# Side-chain recognition at the surface of a Bacteroidota endonuclease-domain protein

The target was an endonuclease domain-containing protein from a Bacteroidota bacterium, possibly one domain of a longer chain. Its binding site combined an N-terminal loop, the helix following it and a nearby stretch rich in lysine and arginine.

Target sequence: MMKRGMFYKADPLIFAKAKELRNKTTAEENVFWLRLKETFAGYKFRRQHPISNYIVDFYCHKLKLVIEIDGPIHEQGDVKENDTRRQNDLENLNLTILRFTNAQIKLEIEKVLTIISELINSQEPGKPHV

Starting sequence of the 83-residue minibinder: QEEDELDFEEEELEEFFRLQLKHEGVRSRNYRRDLREFRRLVNEEYRRARRRNPETDDDDLMDFMLEAFRRFLRRWRRRQRRQ

The two are predicted to dock like this:
């Protein structure tokens, strides 16, 4: 059986782009990143992580969990179609995708963390959750 | 810990290394030695980062691996020219 790994045979050309993106994070992304690490210390999250043909905002390999923070331009037709393809491609890799808006991060961060906590609990019953 | 080495998952480092070798067309004759050299270079990049920011951890492992691979590739190509 072929080993999937945590990059899902990502195109090596996008690793440099992922580094560039990690250096250009928004204030909301930085706040969320810090809260993610603090709240879920038992899980290793990566940011701007290469997977297949994509770079995802946040990834935890132990959970097979992708977290995406969507910008305000998502309702344009071409962007919406690309988001649907991206979602389908990632789900076909047996990844779980949670999507949040910048407004949710900025104004409802505790609800966002609760949603993530509940997902983690559903995947690992019987283990203490943070 | 007295050693200033990054505590990382070996599988992530090795998968990254294999992907980069394939992309660059590097045919490693002694993979275990080459992987050990790469791992050492990743730790060197980590230590350099820690000197600038002592709170540095493995959050930016990908960044360390990218620079380490650039250095590895340069050294590897130099060895090939001597043969």

Binder helix 1 lay along the target's N-terminal loop and Phe15, while a binder loop and helix 3 faced target Arg22, Trp33, Lys37, Lys44 and Arg46. Each candidate carried substitutions in the current lead, initially the starting design, and was compared with it. All structures and changes in binding were computed, and none was checked by experiment.

## E12D, F16L and L19R

With E12D, F16L and L19R, the modelled interface deteriorated. Binder Glu12 had formed a salt bridge with target Arg46. In a shifted pose, the shorter Asp12 instead bonded to the backbone of target Met6 and Phe7, as binder Glu15 had done before. Binder Leu16 lost target Phe15, and Arg19 reached only target Pro12, abandoning leucine's contacts with Phe7, Lys9 and Phe15.

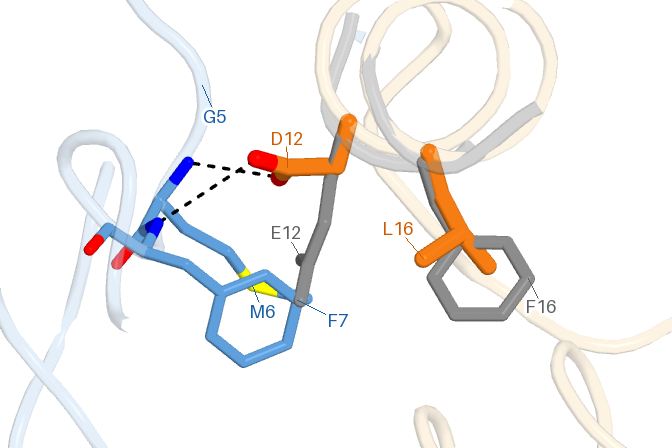
E12D and F16L near target Gly5, Met6 and Phe7, with the old binder laid onto the new pose, old side chains gray, new ones orange and target residues blue. Throughout, dashed lines are the polar contacts of just the one model drawn; the text goes by what most predictions agree on, which may be fewer bonds.

## E11R, E15N and H23L

The predicted effect of E11R, E15N and H23L was strongly negative. No reliable pose emerged, so the new contacts were unknown. In the lead, binder Glu11 had touched target Lys3, Glu15 had bonded to the target backbone, and His23 had met target Pro12 and Leu13. Losing acidic groups beside a basic surface may have contributed.

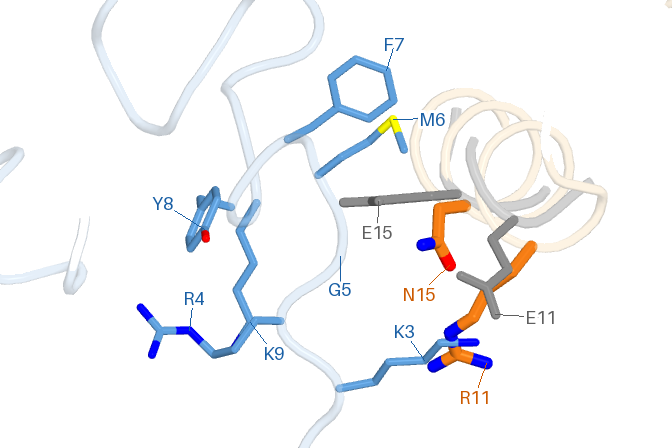
E15N and E11R near target Lys3 through Lys9, with the variant laid onto the earlier design's pose.

## F16W, D59R and L66Y

F16W, D59R and L66Y made the modelled interface deteriorate. Binder Trp16 added contact with target Phe7, but Tyr66 lost leucine's contact with target Phe15. Binder Arg59 bonded to the backbone of target Lys37, yet its positive charge could not reproduce aspartate's salt bridges with Lys37 and Lys44.

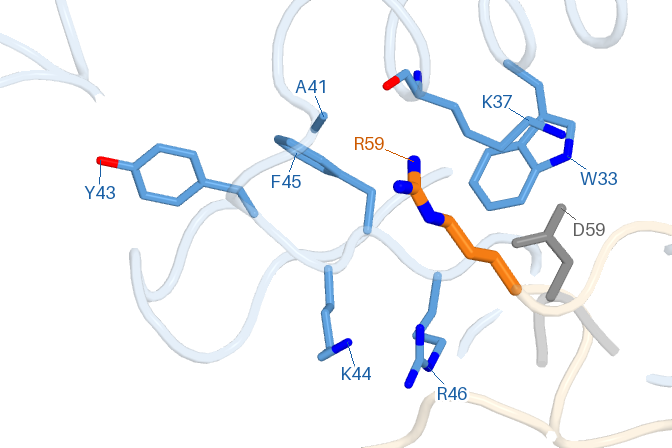
D59R near target Trp33, Lys37, Lys44 and Arg46.

## E12D, E15Q and F16A

For E12D, E15Q and F16A, the predicted effect was heavily negative. The candidate could not be placed with confidence. It had shortened the binder's partner for target Arg46, neutralized its backbone-binding carboxylate and removed the ring beside target Phe15. Any of these could have mattered.

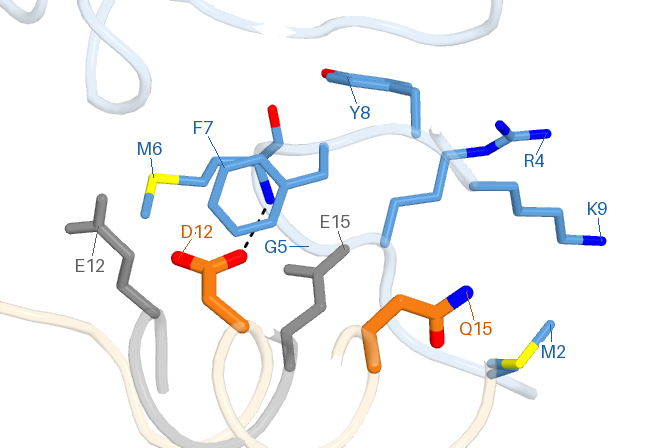
E15Q and E12D near target Gly5, Met6 and Phe7.

## E15M, D60E and D63E

The modelled interface deteriorated under E15M, D60E and D63E. Binder Met15 still rested against target Gly5 and Phe7 but, lacking a carboxylate, lost the backbone hydrogen bonds. Binder Glu63 kept aspartate's charge without keeping its salt bridge to target Arg22, suggesting that length mattered. Position 60 made no persistent contact before or after.

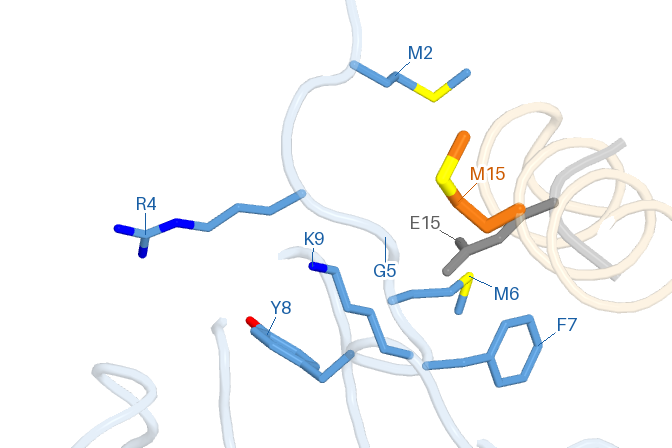
E15M near target Gly5, Met6 and Phe7.

## E11I, L19E and D59N

E11I, L19E and D59N had a negative predicted effect. Binder Ile11 added contact with target Gly5, but Glu19 only grazed target Pro12, giving up leucine's place against Phe7, Lys9 and Phe15. Binder Asn59 stayed beside target Trp33 and Lys37, although its neutral amide could form no salt bridges.

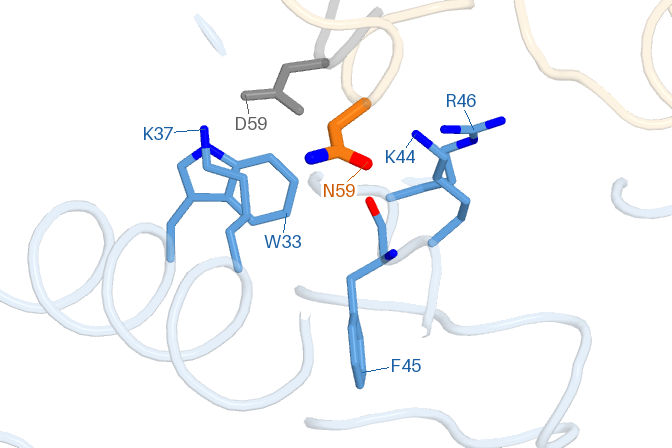
D59N near target Trp33, Lys37 and Lys44.

## E12H, E15Y and L66M

With E12H, E15Y and L66M, the modelled interface deteriorated sharply. The binding geometry was too uncertain to show what the new residues did, including binder Met66, where leucine had met target Phe15 and Lys19. Rings had replaced the carboxylates serving target Arg46 and the loop backbone, a plausible source of the loss.

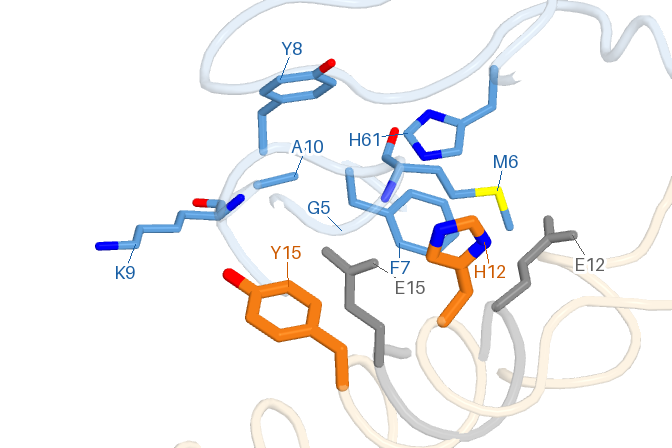
E15Y and E12H near target Gly5 through Ala10 and His61.

## E15D, M62Q and L66E

E15D, M62Q and L66E improved the modelled interface. Binder Asp15 preserved the hydrogen bonds to the backbone of target Met6 and Phe7. Binder Met62 had lain against target Phe7, Phe15, Arg22 and Pro50; Gln62 kept Phe7 and hydrogen-bonded to Arg22 and His49. Binder Glu66 retained target Phe15 but lost Lys19, and binder Phe16 gained target Phe7.

An amide may have suited this partly polar recess, though no substitution could be credited alone. The candidate became the current lead, carrying all three forward.

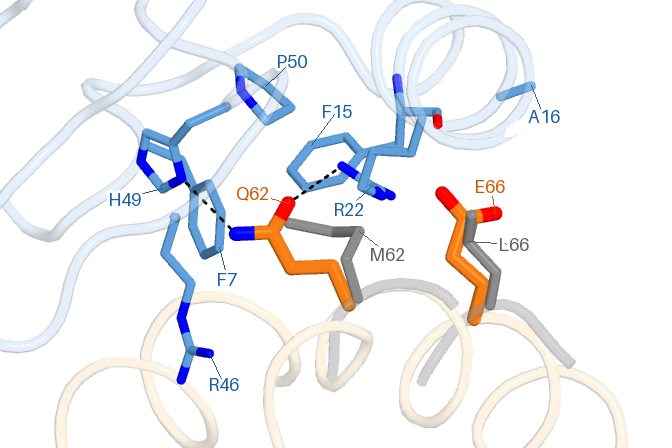
M62Q and L66E near target Phe7, Phe15, Arg22 and His49.

## D60Y

D60Y left the modelled interface essentially unchanged. Binder Asp60 and Tyr60 each merely brushed target Arg47, so neither charge nor ring seemed to contribute much in this pose. The lead kept aspartate.

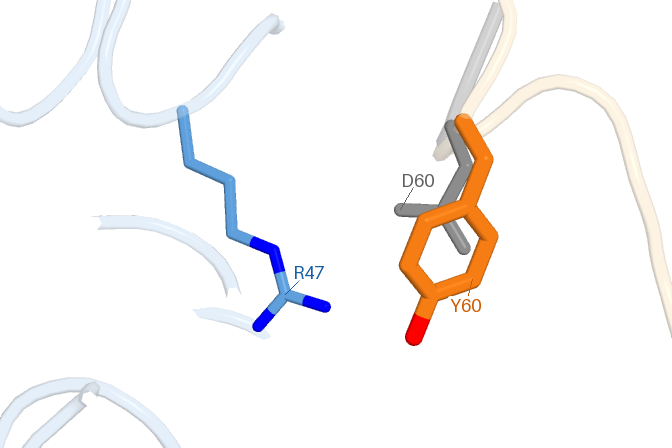
D60Y near target Arg47.

## L61V

The predicted effect of L61V was positive. Like leucine, binder Val61 rested against target Arg46, and the differences lay elsewhere. Binder Asp57 gained a hydrogen bond to target Trp33 and a salt bridge to Lys37, while binder Asp7 replaced Asp58 as the partner of target Lys44. Hydrogen bonds from binder Asp58 to target Arg46 and from binder Gln62 to target Arg22 disappeared.

The smaller side chain may have let the neighbouring acidic loop settle differently. Val61 joined the current lead.

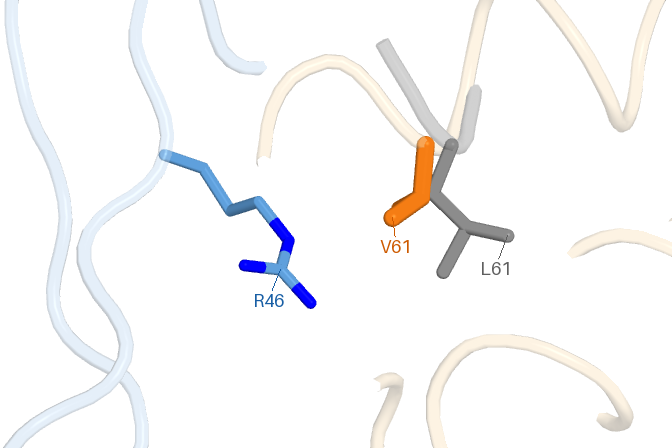
L61V near target Arg46.

## F8S, E11A and R70D

After F8S, E11A and R70D, the modelled interface deteriorated. Binder Glu11 had by now been contacting target Met6 and hydrogen-bonding to His61; Ala11 only skimmed Met6. Binder position 8 remained peripheral. Binder Asp70 removed arginine's like-charge approach to target Lys19 but found no lasting partner, and any relief was apparently outweighed.

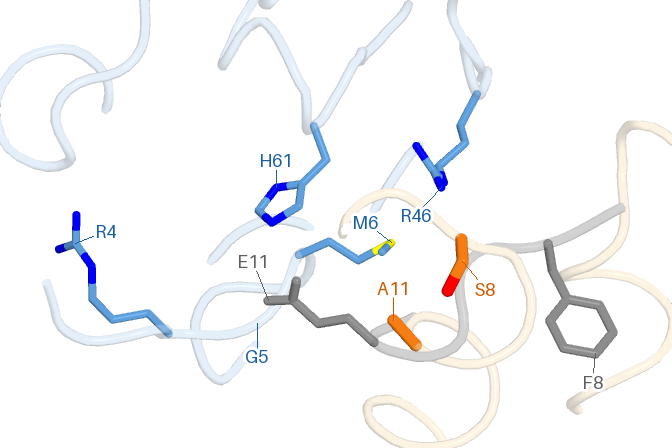
E11A and F8S near target Met6, Arg46 and His61.

## L6F, Q62Y and F64L

L6F, Q62Y and F64L had a strongly negative predicted effect. Binder Tyr62 kept glutamine's links to target Phe7 and His49 and also reached Arg22 and Arg46. Binder Phe6 newly grazed target Arg46, while position 64 stayed outside the interface. Binder Asp57 lost target Trp33 and Arg47, perhaps because the bulky tyrosine displaced the loop, but the contacts did not clearly explain so large a decline.

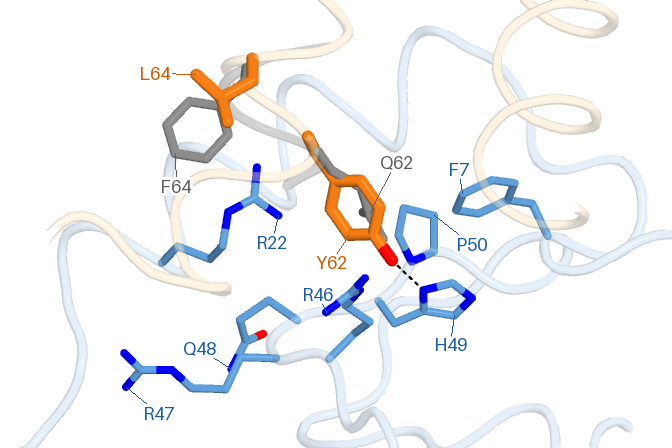
Q62Y and F64L, shown with target Phe7, Arg22, Arg46 and His49.

## F16V, V61Y and E66M

The modelled interface deteriorated greatly with F16V, V61Y and E66M. Binder Phe16 had spanned target Phe7 and Phe15, whereas Val16 reached only Phe7. Binder Tyr61 replaced valine's close fit against target Arg46 with a hydrogen bond, and Met66, like glutamate, touched target Phe15. Thinner aromatic packing and added bulk at position 61 were both possible causes.

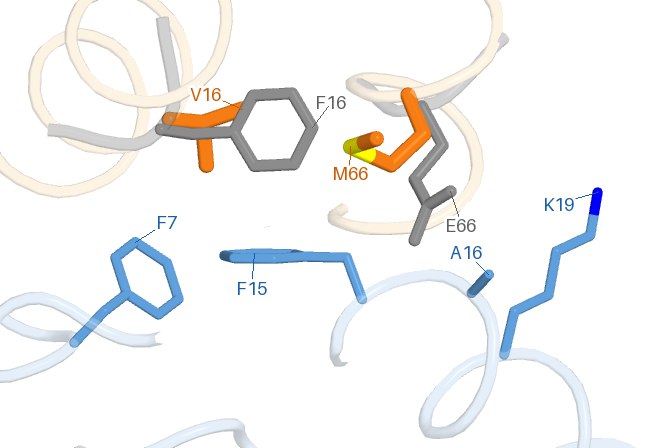
F16V and E66M near target Phe7, Phe15 and Lys19.

## E9F

For E9F, the predicted effect was negative. Binder Glu9 had rested against target Met6, but Phe9 met Arg46 instead. Binder Asp7 lost target Lys44 and binder Asp57 lost target Trp33 and Arg47, while binder Asp58 recovered its earlier partners. The substitution appeared to undo part of the arrangement that had accompanied L61V.

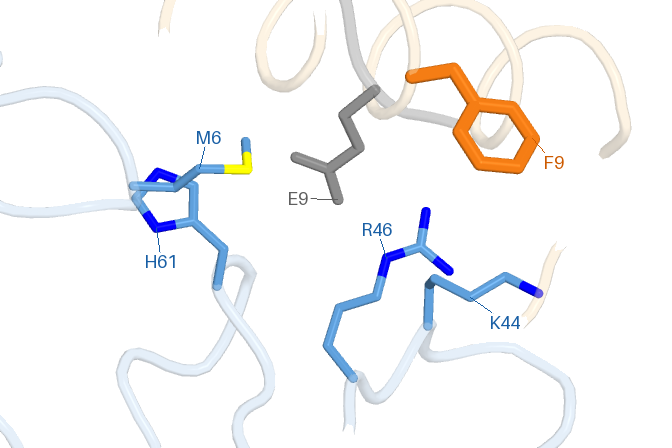
E9F near target Met6, Lys44, Arg46 and His61.

## E12D

E12D alone caused the modelled interface to deteriorate severely. Binder Glu12 had touched target Met6, Phe7 and Arg46, forming a salt bridge with the arginine. Asp12 engaged only Met6, including its backbone, and binder Glu11 lost target Met6 and His61. With charge unchanged, the likely explanation was reach: aspartate was one methylene too short.

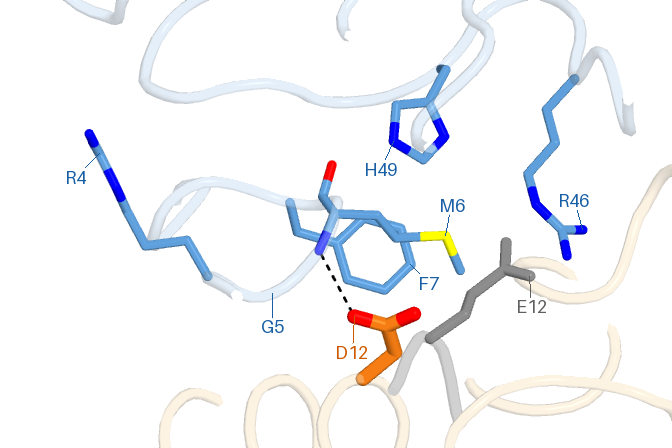
E12D near target Met6, Phe7 and Arg46.

## D59E, D60L and M65S

The predicted effect of D59E, D60L and M65S was markedly negative. Binder Glu59 hydrogen-bonded to target Trp33 but lost aspartate's salt bridge to Lys37. Binder Asp60, which in this lead touched target Arg22 and paired with Arg47, gave way to a leucine without stable contacts. Position 65 remained unengaged. The loop's charge pairing had probably become important since D60Y was tried.

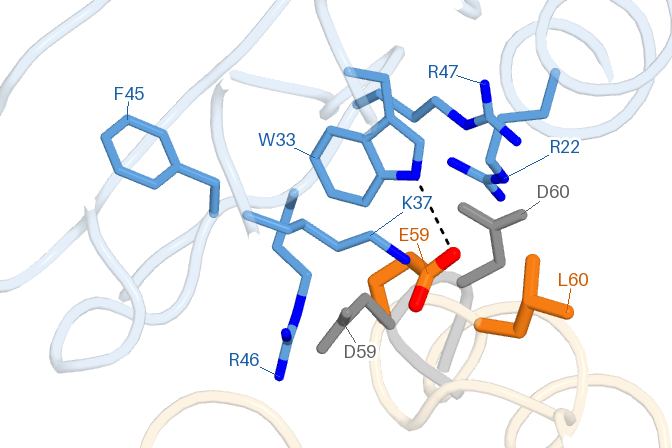
D59E and D60L near target Arg22, Trp33, Lys37 and Arg47.

## F8I

F8I had an approximately neutral predicted effect. Binder Phe8 and Ile8 both made only glancing contact with target Arg46, consistent with a tolerant position at the rim. Phenylalanine was retained.

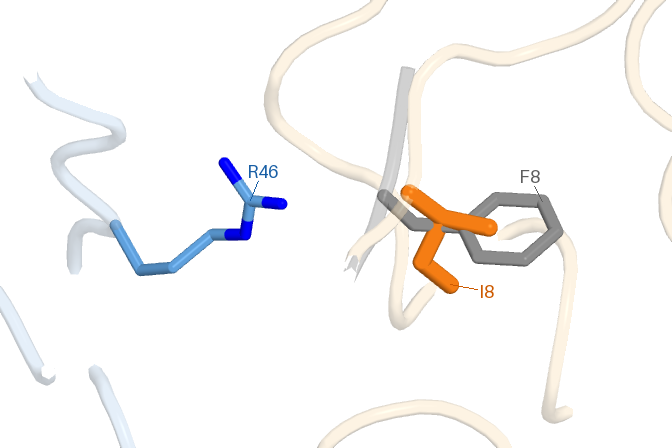
F8I near target Arg46.

## E11T, F16V and D60Q

E11T, F16V and D60Q made the modelled interface deteriorate steeply. Binder Thr11 lost the hydrogen bond to target His61, Val16 lost target Phe15, and neutral Gln60 lost target Arg22 and Arg47. Binder Asp15 also dropped its bond to the backbone of target Phe7. The losses were spread too widely to assign to one substitution.

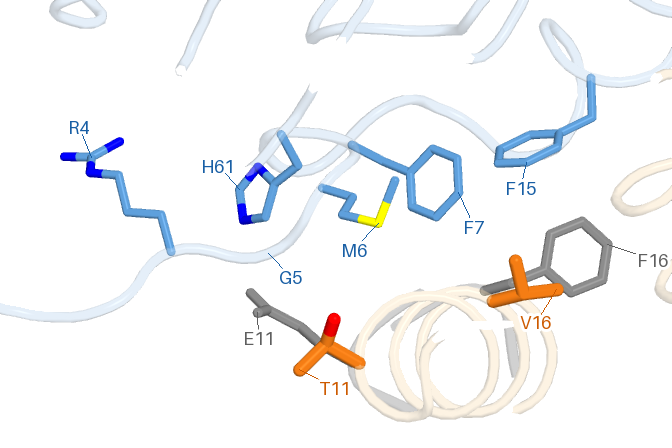
E11T and F16V near target Met6, Phe7, Phe15 and His61.

## The resulting design

The best design carried E15D, L61V, M62Q and L66E. Its modelled interface was confidently placed and greatly improved over the start.

Final sequence: QEEDELDFEEEELEDFFRLQLKHEGVRSRNYRRDLREFRRLVNEEYRRARRRNPETDDDDVQDFMEEAFRRFLRRWRRRQRRQ

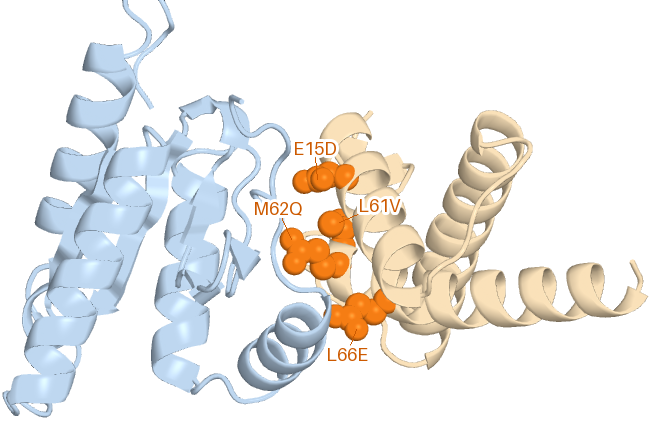
The whole final complex, with the target pale blue, the binder pale orange and side chains differing from the start as orange spheres.

## What the target asked of a binder

The predictions favored a compact hydrophobic patch surrounded by acidic side chains of particular lengths. On binder helix 1, Glu12 had the clearest support, since shortening it lost target Arg46 at a large predicted cost. Evidence from combined substitutions favored a carboxylate at binder position 15 for the target's loop backbone, Phe16 and Leu19 against target Phe7 and Phe15, and Glu11 for target His61.

In the binder's loop, Asp57, Asp59 and Asp60 served target Trp33, Lys37 and Arg47, with Asp63 nearby pairing with target Arg22. On binder helix 3, the predictions favored a small nonpolar Val61 against target Arg46. Gln62, bonded to target His49, and Glu66, beside target Phe15, were supported only together with Asp15. Binder position 8 tolerated isoleucine.

The predictions argued against phenylalanine at binder position 9 and, less directly, against charge at 19, small residues at 16, tyrosine at 61 or 62, and removing the acids at 15 or 59. Aspartate and glutamate could not be assumed interchangeable, because a charge needed the right reach to find its partner.